Mutating a minibinder against sporulation initiation phosphotransferase F

The starting design was a 64-residue minibinder that laid its third strand alongside a strand of the target, bacterial sporulation initiation phosphotransferase F. All structures and outcomes described here were computed, not measured.

Target sequence: MRGKNQAVLVVDDCQGILDTLETILGDDFQVMVALNATRAMKILSRVTPAMIFLDCMMPGFNGFQLLREIKQMSIESKIVVITASIFDEILEEIDWLGVDGLVQKPFDVSQIIDVTEKLMLQAS

Starting design: RREFRARLDPDGIVVIEVDGEPRMVMAPSPEILEALRSAEPDRFTLRDPATGRTLRLLAEPPAR

The two are predicted to dock like this:
């Protein structure tokens, strides 16, 4: 897809999170949402988003496995992990997987906008 | 084991460093921002209440 509006994918098992990020980002981006990894991979097979927001702590699914699959696709999407907790084991794993950004839950609007702007400047 | 260090950029974004190299960015929560802007430029420790684990942060600016 080529145009002024870039695509963003949000992967989270909580509909409230998907709705919130669509509201925050929807005026500036084409926001696509996925409640699970299967849906996320279907979207990624058809669209390469500029940015992916991904929850690593989804019940019943290892978000780190989805990160590994995304990295194997060799796409140039910026990856932001959203997590309820920041601790050494999570940081080590996401650093190894080449994650570009991190947002802790609960988050406010400015946190999402600030990370997005910082990383989109790097993505030129 | 590995120590993740956090540095607050002038634009309000936290840069997470490993071995002195920037690796990730984070938009800080108000609690993290307050801790990083305090008069204590030494070490900040964030504690995950669910697991009791910690993340150590190093405040801006760098030591001289």
């Amino acid at each position: 897809m080529r145009g002024k509006n870039q695509a963003v994918l949000v992967v989270d098992d909580c509909q409230g999170i998907l709705d919130t990020l669509e509201t925050i980002l929807g005026d500036d981006f084409q926001v696509m949402v996925a409640l699970n990894a299967t849906r996320a991979m279907k979207i990624l097979s058809r669209v390469t988003p500029a940015m992916i927001f991904l929850d690593c702590m989804m019940p019943g699914f290892n978000g780190f496995q989805l990160l590994r699959e995304i990295k194997q696709m060799s796409i140039e999407s910026k990856i932001v992990v959203i997590t309820a907790s920041i601790f050494d084991e999570i940081l080590e794993e996401i650093d190894w997987l080449g994650v570009d950004g991190l947002v802790q839950k609960p988050f406010d609007v400015s946190q999402i906008i600030d990370v997005t702007e910082k990383l989109m400047l790097q993505a030129s | 084991r590995r120590e993740f260090r956090a540095r607050l950029d002038p634009d309000g974004i936290v840069v997470i460093e490993v071995d002195g190299e920037p690796r990730m960015v984070m938009a800080p929560s108000p609690e993290i921002l307050e801790a990083l802007r305090s008069a204590e430029p030494d070490r900040f420790t964030l504690r995950d209440p669910a697991t009791g684990r910690t993340l150590r942060l190093l405040a801006e600016p760098p030591a001289r």

At the centre, binder Val25 made backbone hydrogen bonds with target Asp100 and Leu102. On one flank, binder Phe4 and Leu55 rested on target Leu91, and binder arginines paired with target Glu89 and Asp95. On the other, binder Asp9, Asp11 and Ile13 gathered around target Lys118.

Trial 1 combined F4L, I13W, M26K and A27S and ranked far worse than the starting design. Binder Ile13 had lain against target Asp114, Val115 and Lys118, and binder Met26 against target Leu102. The variant could not be placed reliably, so crowding by tryptophan and an unwelcome charge beside the leucine were only possible causes.

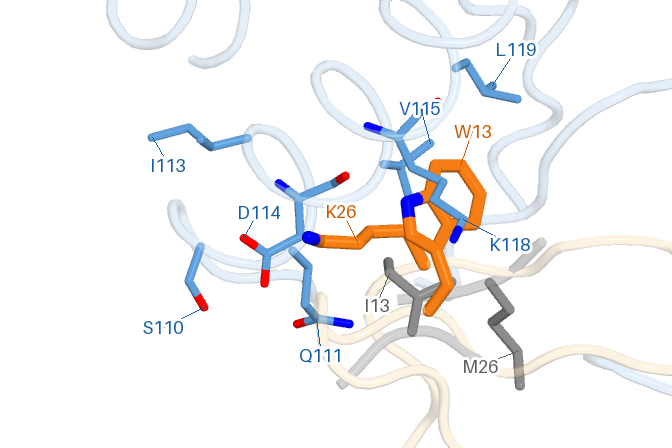
I13W and M26K overlaid on the earlier pose near target Asp114, Val115 and Lys118, with old side chains gray, new ones orange and target residues blue. Throughout, dashed lines are the polar contacts of just the one model drawn; the text counts only contacts that most of the models share.

Trial 2, with R2W, D11L, P28V and L55F, also ranked far worse. Binder Arg2 and Asp11 had formed salt bridges with target Asp95 and Lys118, respectively. No dependable pose emerged, but hydrophobic replacements could not have supplied either charge pair.

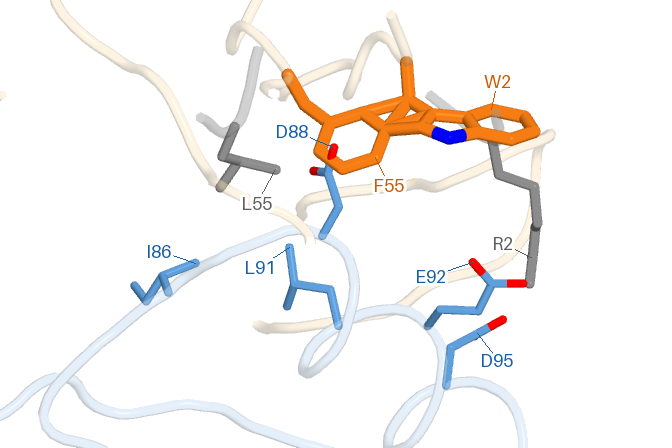
L55F and R2W overlaid on the earlier pose near target Ile86, Leu91 and Asp95.

In trial 3, R1A, R2Q and R53Y ranked worse. The binder gave up three arginines facing an acidic stretch, including the partners of target Asp95 and Glu89. Poorer charge matching was a plausible cause, though the new contacts were uncertain.

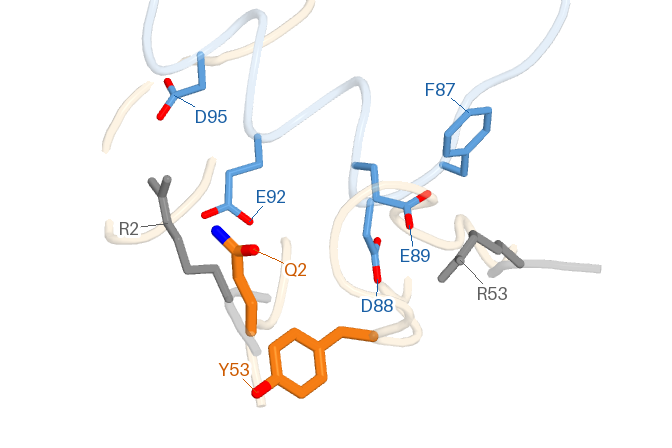
R53Y and R2Q overlaid on the earlier pose near target Phe87, Glu89 and Asp95.

Trial 4 paired M24Q with R53E and ranked far worse, leaving the binder's position unresolved. Binder Met24 had nestled against target Ile94, Asp95 and Asp100, where glutamine would offer less nonpolar surface. The reversed charge at binder position 53 may also have repelled target Glu89.

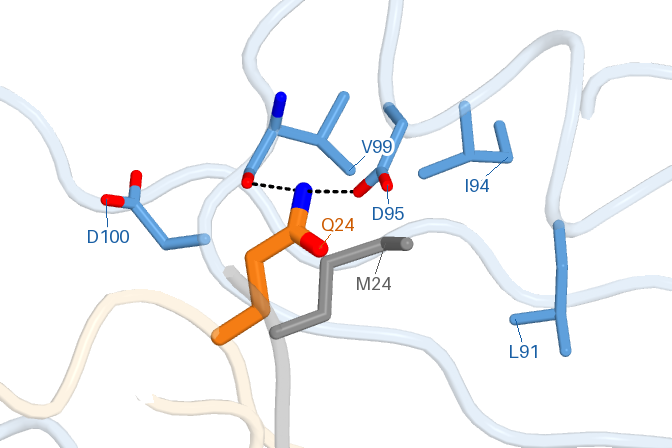
M24Q beside target Ile94, Asp95 and Asp100.

R2H, F4K, V25W and D48V ranked worse in trial 5, again without a trustworthy pose. Binder Val25 had tucked against target Lys118 and Leu119, perhaps leaving little room for tryptophan. The binder also lost the ring that covered target Leu91 and the carboxylate that hydrogen-bonded to target Ser85.

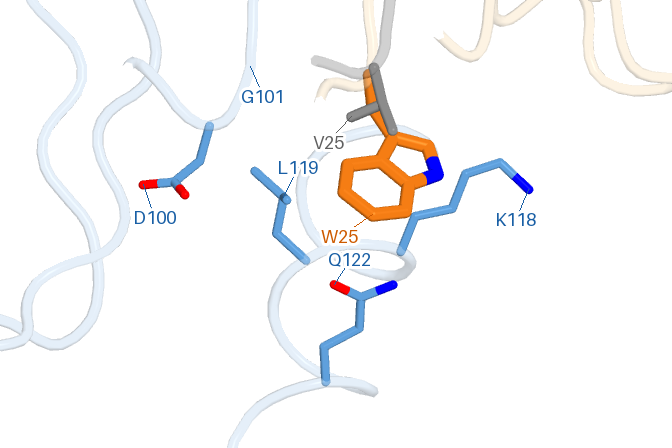
V25W among target Asp100, Lys118 and Leu119.

Trial 6 introduced I32M, L46Y and T51S and ranked far better. The local gains were modest: binder Met32 grazed target Ile86 as well as Gln104, binder Tyr46 just reached that glutamine, and binder Ser51 met target Phe87, which threonine had not steadily done. Elsewhere, binder Ala27 traded its hydrogen bond to target Gln111 for backbone pairing with target Leu102 and contact with Val103, while binder Met24 reached target Leu91. Better seating of the strand may have outweighed a lost salt bridge to target Glu89. No single mutation could be credited, and all three entered the running best.

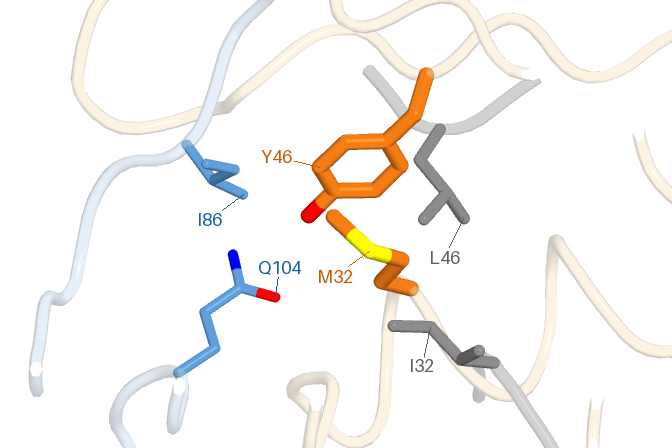
L46Y and I32M near target Ile86 and Gln104.

Against this running best, I16V, R23K, M24H and L55I ranked far worse in trial 7. Binder Met24 had covered target Leu91 and Ile94, and binder Leu55 had touched target Ile86, Phe87 and Leu91. A polar ring and a differently branched side chain may have fitted this greasy patch poorly, but no reliable pose was available to check.

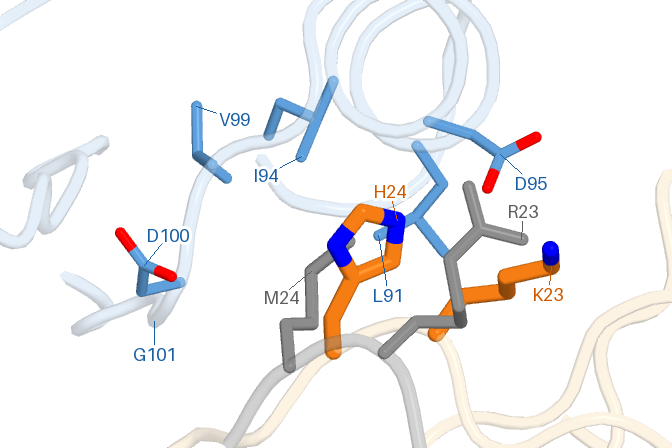
M24H and R23K near target Leu91, Ile94 and Asp95.

Trial 8 tested R1F, F4M, R23K and A27L, which ranked far worse and left the placement in doubt. Binder Ala27 had sat against target Val103 and Gln111 while pairing with the backbone of target Leu102 and Gln104, so leucine may have pushed the strands apart. Replacing binder Arg1 also removed a salt bridge to target Asp88.

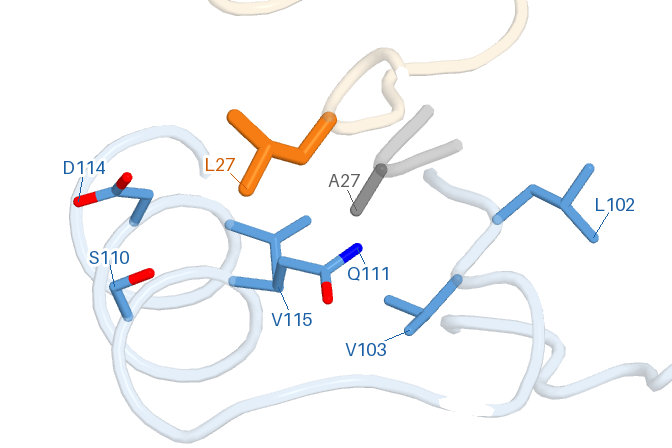
A27L beside target Leu102, Val103 and Gln111.

With A27P, Y46Q and L57W, trial 9 ranked worse. Binder Gln46 hydrogen-bonded to target Gln104, binder Trp57 leaned on target Leu91, and binder Pro27 reached target Val115. However, position 27 no longer paired with the target's backbone. Proline lacks an amide hydrogen to donate, and the broken pairing probably cost more than the new contacts returned.

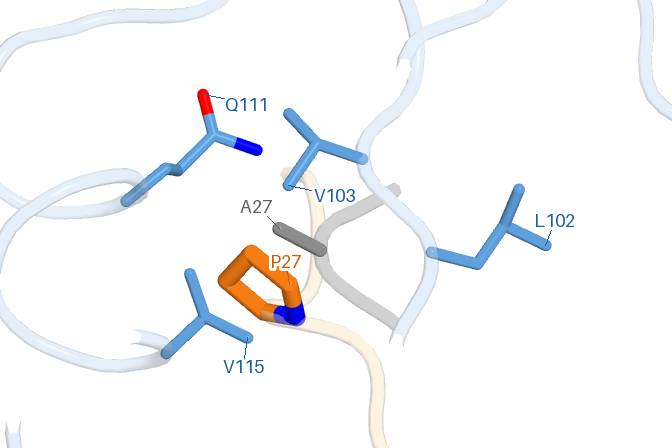
A27P beside target Leu102, Val103, Gln111 and Val115.

Trial 10, I13L with D42G, ranked better, and both mutations joined the running best. Binder Leu13 lay against target Asp114 and Val115, where isoleucine had met Asp114 and Lys118, possibly a better hydrophobic match. Binder Arg53 regained its salt bridge to target Glu89, while binder Val25 lost touch with target Leu119. Binder Gly42 had no steady contact, but could have contributed through the shape of its loop.

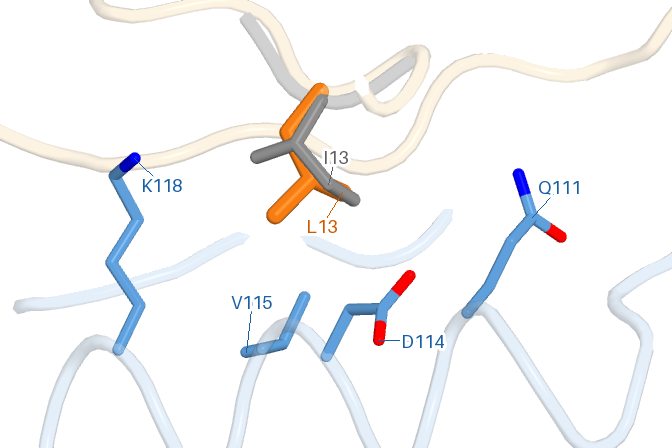
I13L near target Asp114, Val115 and Lys118.

In trial 11, L13T, I16V, M26F and S29D ranked far worse. Binder Phe26 added contact with target Ile86, but the smaller, polar binder Thr13 lost target Val115. Binder Asp29 also lacked the backbone hydrogen bond and packing that serine had made with target Gln104. These losses seemed to outweigh the gains.

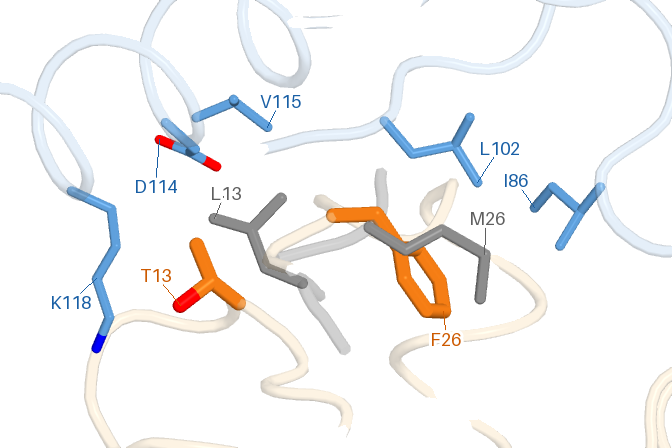
L13T and M26F near target Ile86, Leu102, Asp114 and Val115.

Trial 12 brought R2F, A27M, M32Q and L57Y and ranked far worse, with no credible pose. It removed the salt bridge from binder Arg2 to target Asp95 and again enlarged binder Ala27. As in trial 8, limited room beside target Val103 was a reasonable but unproven explanation.

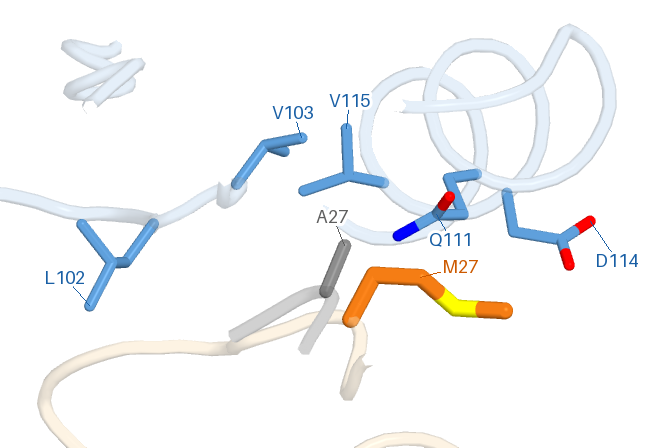
A27M beside target Val103, Gln111 and Val115.

D9Y and D11S made up trial 13 and ranked far worse. Binder Asp9 had paired with target Lys118, with binder Asp11 close by. Although the new arrangement was uncertain, the result suggested that some negative charge near this lysine was useful.

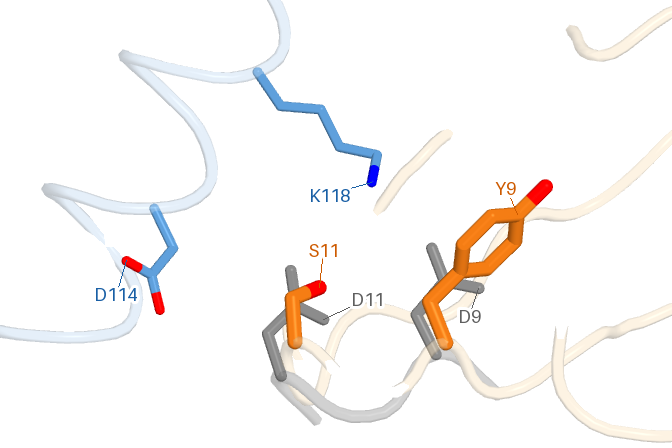
D9Y and D11S overlaid on the earlier pose near target Asp114 and Lys118.

Trial 14 combined L13I, R23L, S29G and D48F and ranked far worse, without settling into a clear pose. Binder Asp48 had accepted a hydrogen bond from the backbone of target Ile86, and binder Arg23 had formed a salt bridge with target Asp95. Neither phenylalanine nor leucine could take over those polar roles, which may explain the drop.

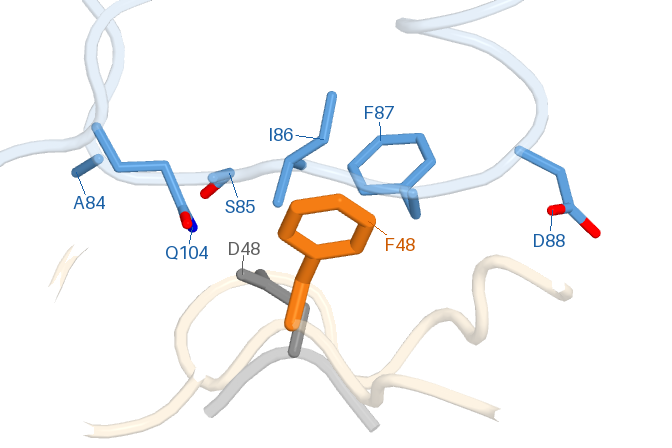
D48F overlaid on the earlier pose near target Ser85, Ile86 and Phe87.

In trial 15, D9E, E17S, E21R and L58I ranked better, and all four passed into the running best. None of the new residues steadily touched the target. The salt bridge to target Lys118 shifted from binder position 9 to Asp11, while binder Arg2 and Met32 gained packing against target Asp95 and Gln104, respectively. These indirect changes did not clearly explain the improvement.

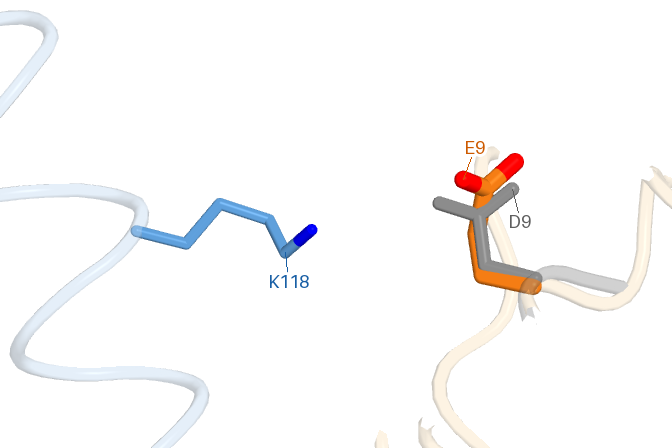
D9E near target Lys118.

Trial 16, with R2E, R23Q, P30L and D48E, ranked worse. Both salt bridges to target Asp95 vanished, as did binder Arg2's contact with target Trp96. The longer binder Glu48 hydrogen-bonded to target Ser85 and Gln104 instead of the Ile86 backbone, apparently too little to compensate.

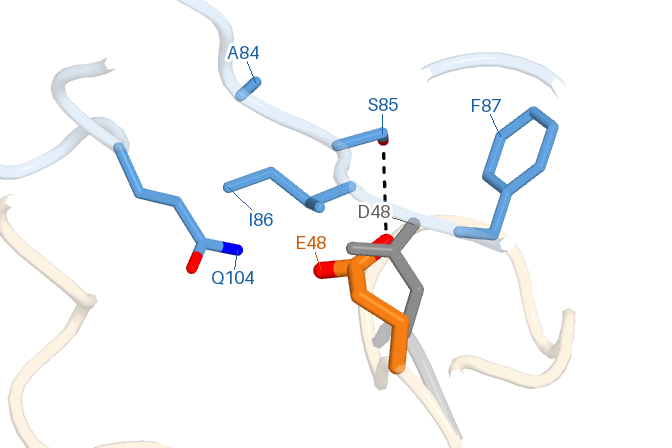
D48E near target Ser85, Ile86 and Gln104.

D48W and L55Y ranked far worse in trial 17. Binder Trp48 found target Ala84, Phe87 and Gln104, and binder Tyr55 lay on target Phe87 and Asp88. Yet both positions lost target Ile86, and binder positions 24 and 55 lost target Leu91. The large rings appeared to gain contacts by disturbing the existing hydrophobic fit.

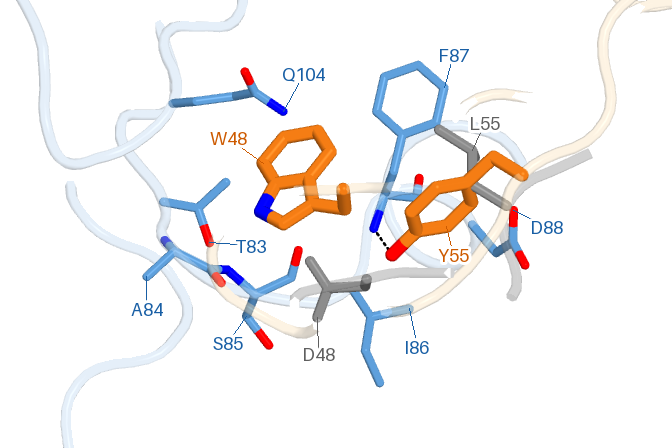
D48W and L55Y near target Ala84, Ile86, Phe87 and Asp88.

Trial 18 tested E9D, M26L and M32L and ranked about the same, so the running best stayed unchanged. Binder Asp9 recovered its salt bridge to target Lys118, and binder Leu26 touched target Ile86 as well as Leu102. Binder Leu32 only brushed target Gln104, however, and binder Leu55 lost target Leu91, so the effects may have cancelled.

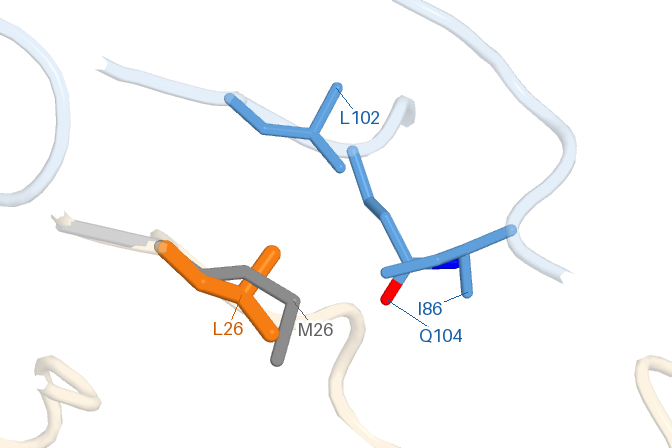
M26L near target Ile86, Leu102 and Gln104.

The best design overall came from trial 15 and ranked far better than the start. It carried I32M, L46Y and T51S, then I13L and D42G, then D9E, E17S, E21R and L58I.

Final design: RREFRARLEPDGLVVISVDGRPRMVMAPSPEMLEALRSAEPGRFTYRDPASGRTLRLIAEPPAR

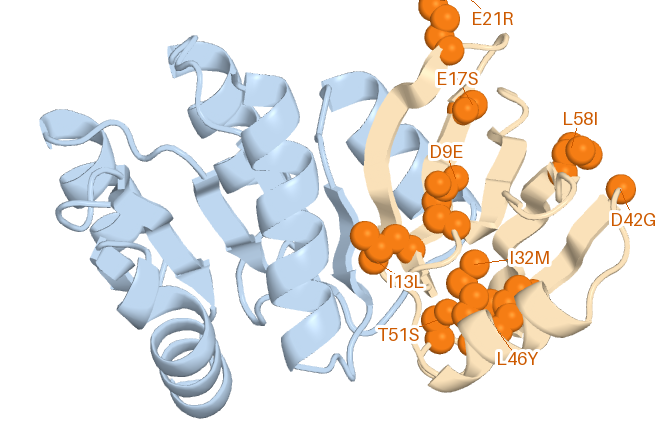
The final complex, with the target pale blue, the binder pale orange and side chains that differ from the start as orange spheres.

The predictions favored a binder that paired its backbone with target Asp100, Leu102 and Gln104 through a compact Val25 and a small Ala27. Around that strand, they favored moderately sized hydrophobic side chains: binder Leu13 on target Val115, methionine or perhaps leucine at binder position 26 on target Leu102, and binder Met24 and Leu55, joined by Phe4, around target Leu91. At the edges, they favored arginines at binder positions 1, 2, 23 and 53 facing the target's acidic stretch from Asp88 to Asp95, an acid at binder position 9 or 11 for target Lys118, and the short binder Asp48 for the backbone of target Ile86.

Because mutations came in groups, these preferences remained inferences. Taken together, the predictions argued against bulk or proline at binder position 27, large rings at 48 and 55, polar replacements at 13, 24 and 26, and stripping or reversing the charges at the edges.